Client: My target is an HTH merR-type domain-containing protein from Acidobacteriota. The site is largely helical, with acidic side chains interspersed among hydrophobic ones. How does a nanobody cover the greasy parts without leaving those charges short of partners?

The target sequence is: MARRPHKGEGKRYYMISAVSQRFGVHPQTLRLYERDGLLKPSRTDGNTRMYTDEDLERLEIILNLTRNLGVNLAGVEIVLNMRQKMALMQDQMNAFMEFFLDQLGHKGVTREEVRERALARLPQRSLQVLLDRLAKGDDREE

The starting nanobody is: DVQLQASGGGSVQAGGSLRLSCVASQNTKYIYLWGWYRQVPGSQRERVALIIDVNIYYAGSVEGRFTISRDNAKNSIYLQMNNLKPEDSAVYYCRARGFLDYWGQGTQVTVSS

Backbone model:
Amino acid sequence: MARRPHKGEGKRYYMISAVSQRFGVHPQTLRLYERDGLLKPSRTDGNTRMYTDEDLERLEIILNLTRNLGVNLAGVEIVLNMRQKMALMQDQMNAFMEFFLDQLGHKGVTREEVRERALARLPQRSLQVLLDRLAKGDDREE
Amino acid sequence: DVQLQASGGGSVQAGGSLRLSCVASQNTKYIYLWGWYRQVPGSQRERVALIIDVNIYYAGSVEGRFTISRDNAKNSIYLQMNNLKPEDSAVYYCRARGFLDYWGQGTQVTVSS
């Protein structure tokens, strides 16, 4: 089983050889990504790299950006950071929508009261502005 | 990898209090969402309380009675549950989300009238 995770103390880990085989990426490239800070695998007491499921998810994105979209490694770091901020904002909006719907189903609460309570829970505007700029700017020739 | 261990459940009479704890593994670098959910058999798992970055969200049914908190030094979140009602009886699950979504095994809370 080429992709079998290594088990230890209730954790699931993958060895560099398994990751290399699963994703079709040379181990030297995985080491480069670590050196550049794009991946941060854990180490065993014997200094062997151990990749988590979260590391593999990041690797898949790195490979898509480099191979399919031609993004350099500095750009990959930016995209990974922006992806996490966008996921955070999506989760905040989902939590806000659940609150808003809960208030609308509550008898005796006016629309004005719902609006005031909702405004107190809105996500930070600066993240939205940054995401809007990124979405518009990526299509420009530079 | 992140593993979550929930504890602190038990049986209590209505009006009582319980404090749930959830301890995460040492690898919490990418976690931005922490939360408590609950599930009654035959129903969907429902949100109870979330911390997303610096914002805290509560379900309307628990707001004012429950308090979620986080201790980053201990990689732990807590749920202080006051003025418990029979409707609060459920299995409580902790959640952590970063690049991936992690769930604890759950802890049973039973509130008798």

Consultant: That takes a position-by-position answer. Every structure and effect I describe comes from a computed prediction of the interface, not from measurement. Numbering runs sequentially along each chain, without an antibody scheme. Each mutant is compared with the working design, meaning the best so far.

Client: I'm tempted to drop the mutant combining D53W, R97K and F99D. Would I miss a better binder?

Consultant: No, drop it; predicted binding declines. In the starting binder, D53 in CDR2 rests against target L88. In CDR3, R97 forms a salt bridge with target D91, and F99 lies against target E54, R58 and R83. The mutant has no reliable pose. An aspartate beside target E54 could be repelled, but no single replacement can be blamed.

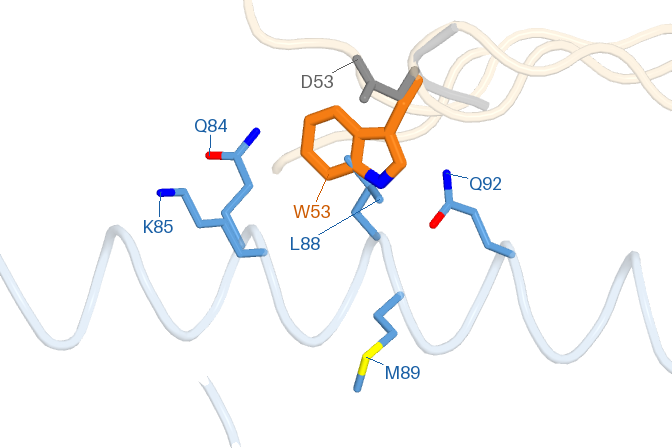
D53W is laid onto the earlier pose near target L88 and Q92, with the old side chain gray, the new one orange and target residues blue. In every panel, a dashed line is a polar contact in that particular model; a bond that most other predictions lack is treated as absent in the text.

Client: Give me a call on I52T: keep, cut, or indifferent?

Consultant: Cut; modelled binding worsens. Binder I52 in CDR2 leans on target D91 and Q92, and with threonine the docking becomes uncertain. I infer that a smaller, more polar side chain covers that stretch of helix less well.

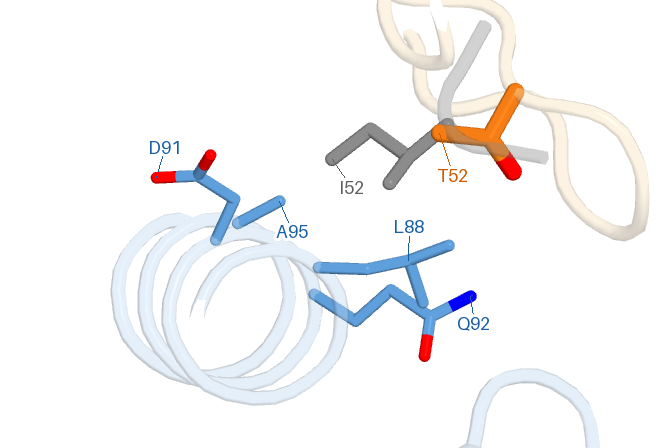
I52T is overlaid on the earlier pose beside target L88, D91, Q92 and A95.

Client: Suppose A59G were introduced. What would happen to binding?

Consultant: Little change is predicted, so the working design stays. Neither residue at this CDR2 position holds a steady contact with the target. Binder R47 gains a salt bridge to target D102, without evident benefit.

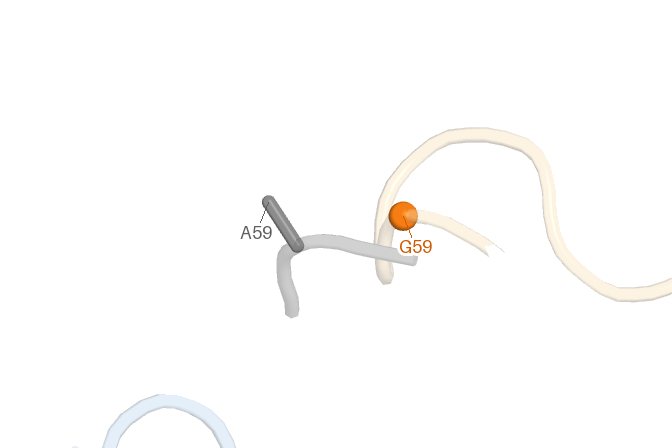
A59G is shown with no target residue close enough to draw.

Client: Would I lose a better binder by dropping Y32R with I52Q and R97N?

Consultant: No, drop it; binding is expected to decline. Binder Y32 in CDR1 covers target A87 and L88 and hydrogen-bonds to D91, which binder I52 and R97 also touch. The replacements thus all alter the surroundings of the same aspartate, and asparagine cannot supply a salt bridge. No dependable pose emerges, and their effects cannot be separated.

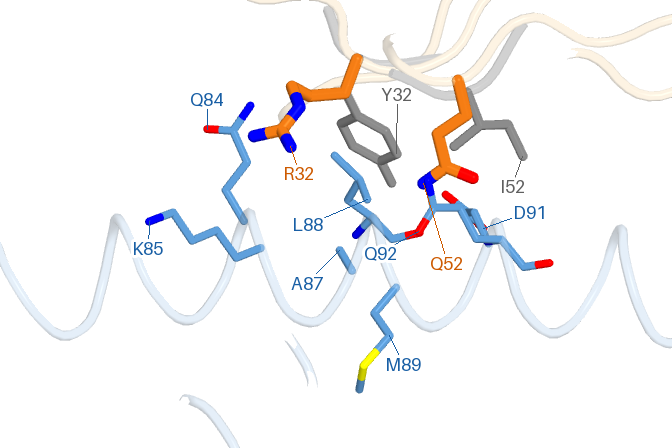
Y32R and I52Q are laid onto the earlier pose near target A87, L88, D91 and Q92.

Client: Keep, cut, or indifferent on N55L?

Consultant: Indifferent; predicted binding is flat, and N55 stays. Either side chain at this CDR2 position only grazes target Q92, so leucine probably has little to bury itself against. Contacts come and go elsewhere with no net gain.

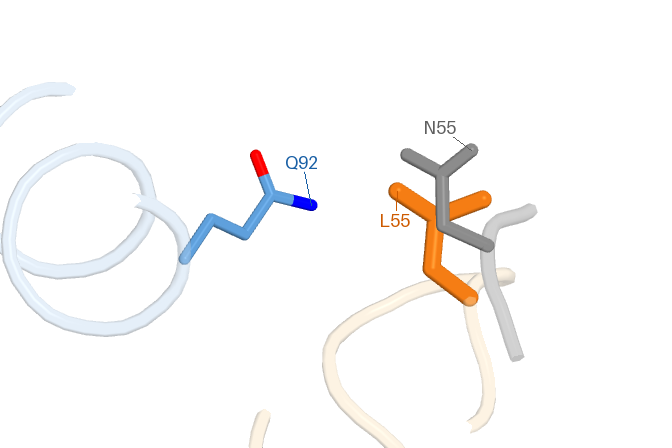
N55L is shown beside target Q92.

Client: What would D53Y do to binding?

Consultant: It is predicted to weaken it. The binder's aspartate sits against target L88, whereas the tyrosine mutant cannot be placed with confidence. A ring might seem a natural partner for leucine, but room may be limited, which would also fit the earlier mutant containing D53W.

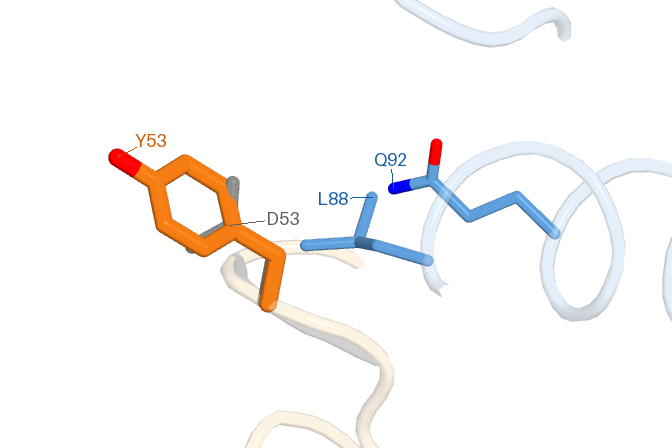
D53Y is overlaid on the earlier pose near target L88 and Q92.

Client: I'm tempted to drop the combination of Y57F, A59G and R97K. Would that mean missing a better binder?

Consultant: Yes, keep it; it is predicted to bind better and becomes the working design. Binder Y57 in CDR2 touches target A95 and hydrogen-bonds to the backbone of target R121. Phenylalanine gives up that bond and settles against target A95, F96 and F99, a hydrophobic patch that plausibly suits a ring without a hydroxyl. Binder G59 brushes target F99 and D102, while K97 preserves the salt bridge to target D91. A59G alone is neutral, but nothing isolates the source of the gain.

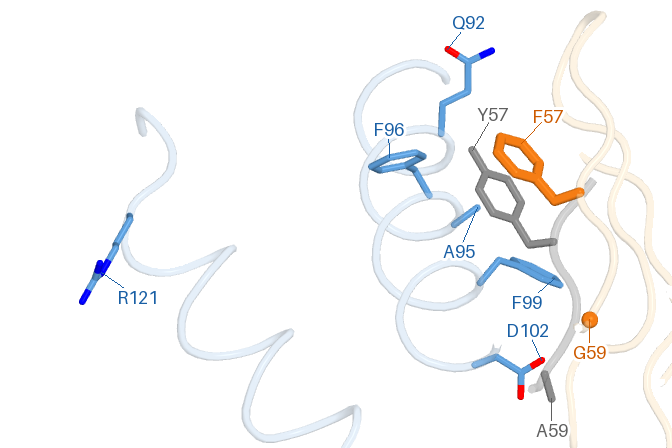
Y57F and A59G are shown with target A95, F96, F99, D102 and R121.

Client: What's your call on G59S?

Consultant: Indifferent; computed binding is level, so G59 remains. Serine makes fuller contact with target F99 than glycine does, and binder L100 gains a backbone hydrogen bond to target E54. Neither registers as an advantage, and small residues seem interchangeable here.

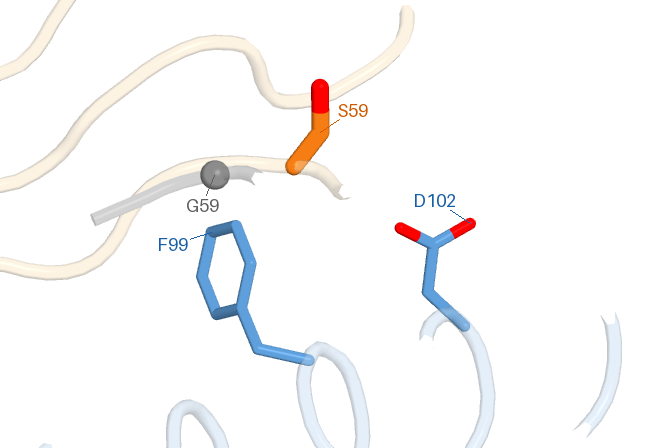
G59S is shown near target F99 and D102.

Client: Suppose I31T went in. How would binding respond?

Consultant: It is expected to improve, and T31 joins the working design. Both residues at this CDR1 position only skim target E54. Elsewhere, target E54 gains a backbone hydrogen bond with binder L100 and loses a hydrogen bond with binder Y102, while binder D1 is no longer near the like charge of target D53. The L100 bond also appears with the neutral G59S, so the contacts don't clearly explain this gain.

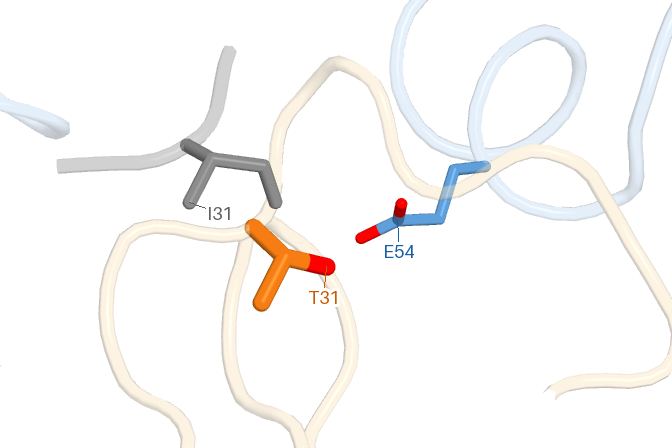
I31T is shown beside target E54.

Client: If I leave L33V off the panel, am I missing a better binder?

Consultant: No, drop it; predicted binding falls sharply. Binder L33 in CDR1 presses against target D91, and the valine mutant finds no convincing pose. Valine is also hydrophobic, but it is shorter and branches nearer the backbone, so reach or shape probably matters.

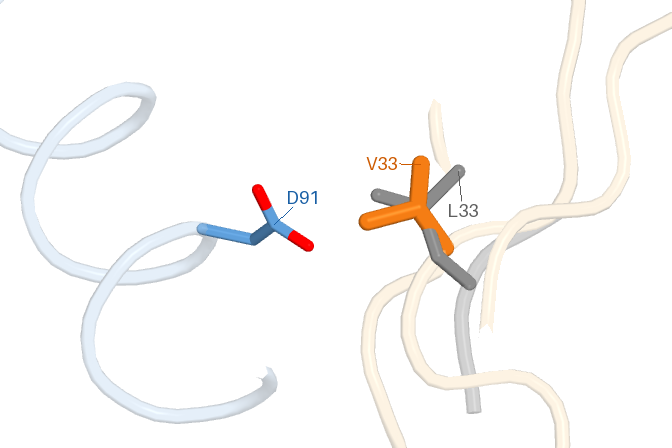
L33V is laid onto the earlier pose beside target D91.

Client: Give me a call on Y30R, Y32H and K97F together.

Consultant: Cut; modelled binding is far worse. Binder Y30 in CDR1 lies along target E54, D55 and R58 and hydrogen-bonds to D55. Binder Y32 hydrogen-bonds to target D91, and K97 pairs with that aspartate's charge, which phenylalanine cannot do. With no trustworthy pose and simultaneous replacements, I can't apportion the loss.

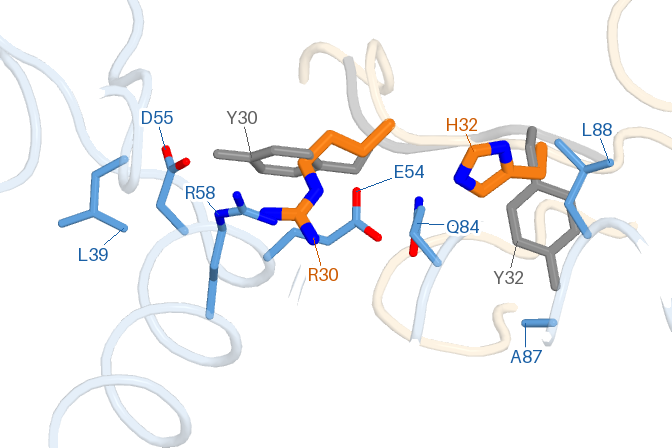
Y30R and Y32H are overlaid on the earlier pose near target E54, D55, R58, A87 and L88.

Client: What would happen with Y30H alone?

Consultant: Binding would weaken, by this prediction. Histidine retains the backbone hydrogen bond to target Q84 but loses tyrosine's contacts with target E54, D55 and R58. The pose shifts, and binder F99 loses its backbone bond to target E54. The smaller ring probably cannot span the distance to target D55.

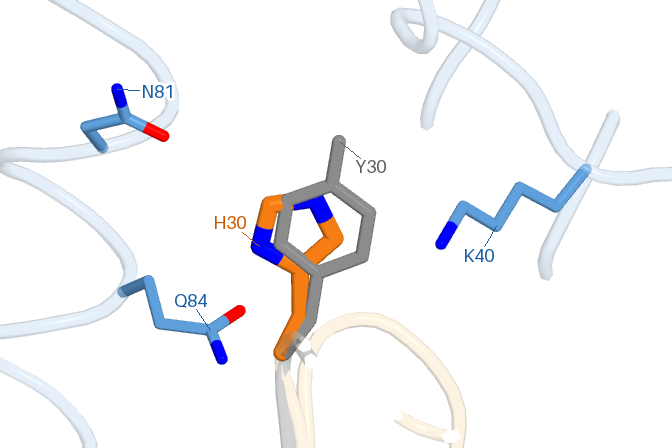
Y30H is shown near target K40, N81 and Q84, with the old binder laid onto the new pose.

Client: I'm tempted to drop Y32W. Would that cost me a better binder?

Consultant: No, it is predicted to bind about the same, so Y32 stays. Tryptophan still covers target A87 and L88 and hydrogen-bonds to D91, and it also reaches target Q84. Binder F99 trades some contacts, and both it and Y30 lose backbone hydrogen bonds. Either large aromatic donor seems able to serve here.

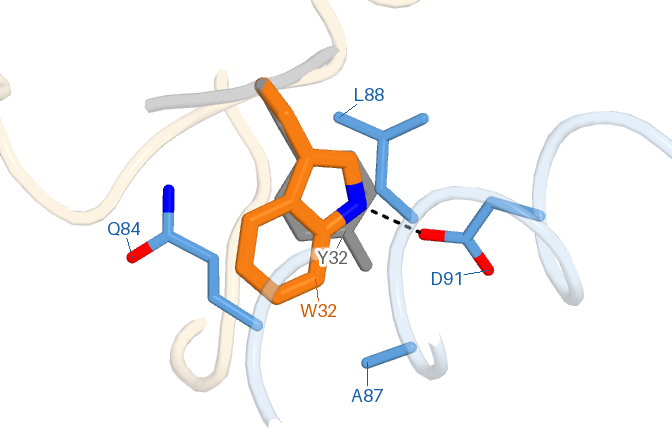
Y32W is shown with target Q84, A87, L88 and D91, with the old binder laid onto the new pose.

Client: Is Q26W a keep, a cut, or indifferent?

Consultant: Cut; computed binding worsens. Binder Q26 in CDR1 hydrogen-bonds to the backbone of target R12 and D53 and rests on T52. Tryptophan merely grazes target T52 and E54, and the binder moves. Exposed backbone seems better served by a slim amide that can both donate and accept hydrogen bonds.

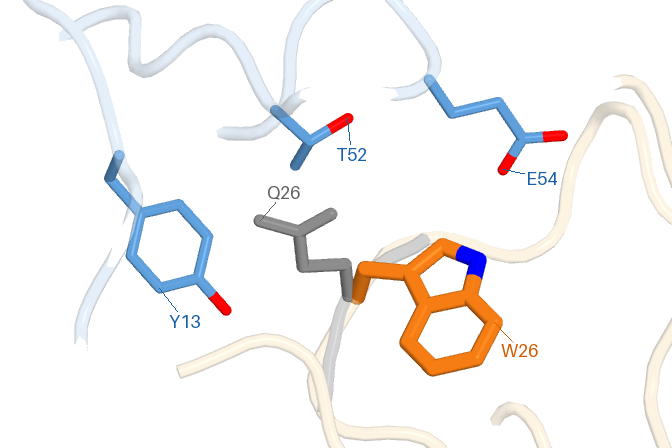
Q26W is shown near target Y13, T52 and E54, with the old binder laid onto the new pose.

Client: Suppose the binder carried K97I. What then?

Consultant: Predicted binding would weaken greatly. Lysine's salt bridge to target D91 is impossible for isoleucine, and no reliable pose remains. Every mutant lacking a positive charge here fares worse, and this one isolates the position, suggesting that the aspartate needs a countercharge.

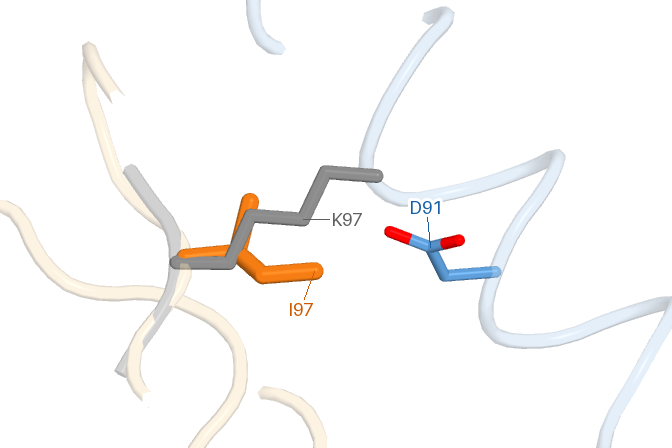
K97I is overlaid on the earlier pose beside target D91.

Client: Would dropping F99Q mean passing up a better binder?

Consultant: No, drop it; expected binding declines steeply. The binder's F99 fits against target E54, R58 and I61, with a backbone hydrogen bond to E54. The glutamine mutant has no settled placement. Despite the nearby charges, the isoleucine and the carbon stems of the charged residues probably favor a broad ring over a flexible amide.

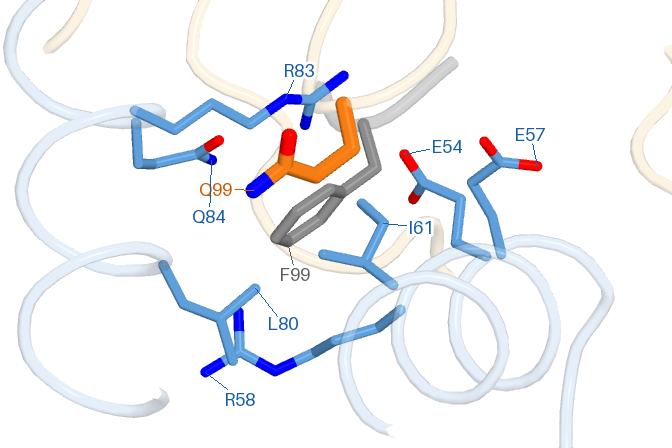
F99Q is laid onto the earlier pose among target E54, E57, R58 and I61.

Client: Give me a call on F99Y: keep, cut, or indifferent?

Consultant: Keep; predicted binding improves greatly, and this becomes the working design. Tyrosine preserves the ring contacts and the backbone bond to target E54, adds contact with target E57, and hydrogen-bonds to target R58. The likely advantage is a ring that fills the space while its hydroxyl satisfies a polar neighbor.

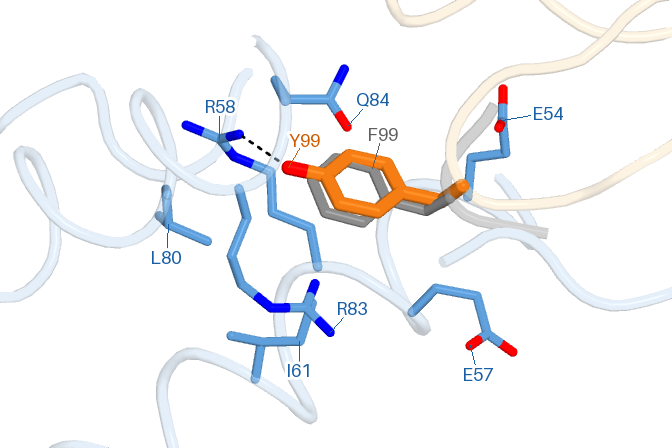
F99Y is shown among target E54, E57, R58 and I61.

Client: Which design is best overall?

Consultant: The one carrying I31T, Y57F, A59G, R97K and F99Y. It is predicted to bind far better than the start, with a confidently modelled interface.

Its sequence is: DVQLQASGGGSVQAGGSLRLSCVASQNTKYTYLWGWYRQVPGSQRERVALIIDVNIFYGGSVEGRFTISRDNAKNSIYLQMNNLKPEDSAVYYCRAKGYLDYWGQGTQVTVSS

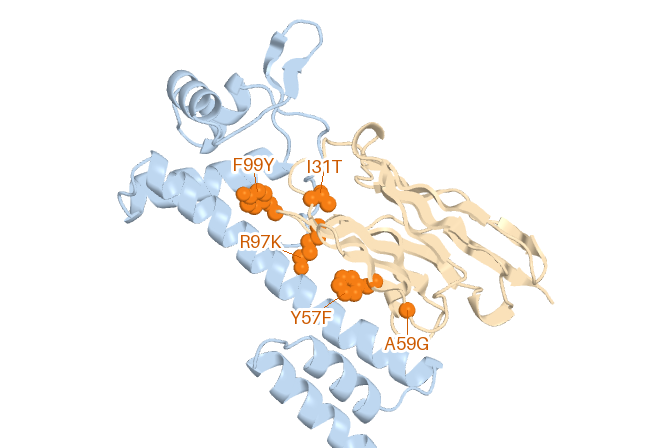
The whole final complex shows the target in pale blue and the binder in pale orange, with side chains that differ from the start as orange spheres.

Client: So what does this target want from a binder?

Consultant: The predictions favor aromatic rings with polar tips where the surface mixes charge and carbon. That means tyrosine at binder positions 99 and 30, along the target helix bearing E54, D55 and R58, and tyrosine or tryptophan at binder 32. Around target D91, they favor lysine or arginine at binder 97, supported by L33 and I52. Binder Q26 suits the target's exposed backbone. Binder F57 appears to suit the patch at target A95 and F96, though its own contribution is not isolated. Threonine is favored at binder 31 for unclear reasons, while 55 and 59 tolerate the replacements tried.

They argue against removing the binder's charge at 97 or its ring at 99, shrinking 30, 33 or 52, and putting bulky aromatics at 26 or 53.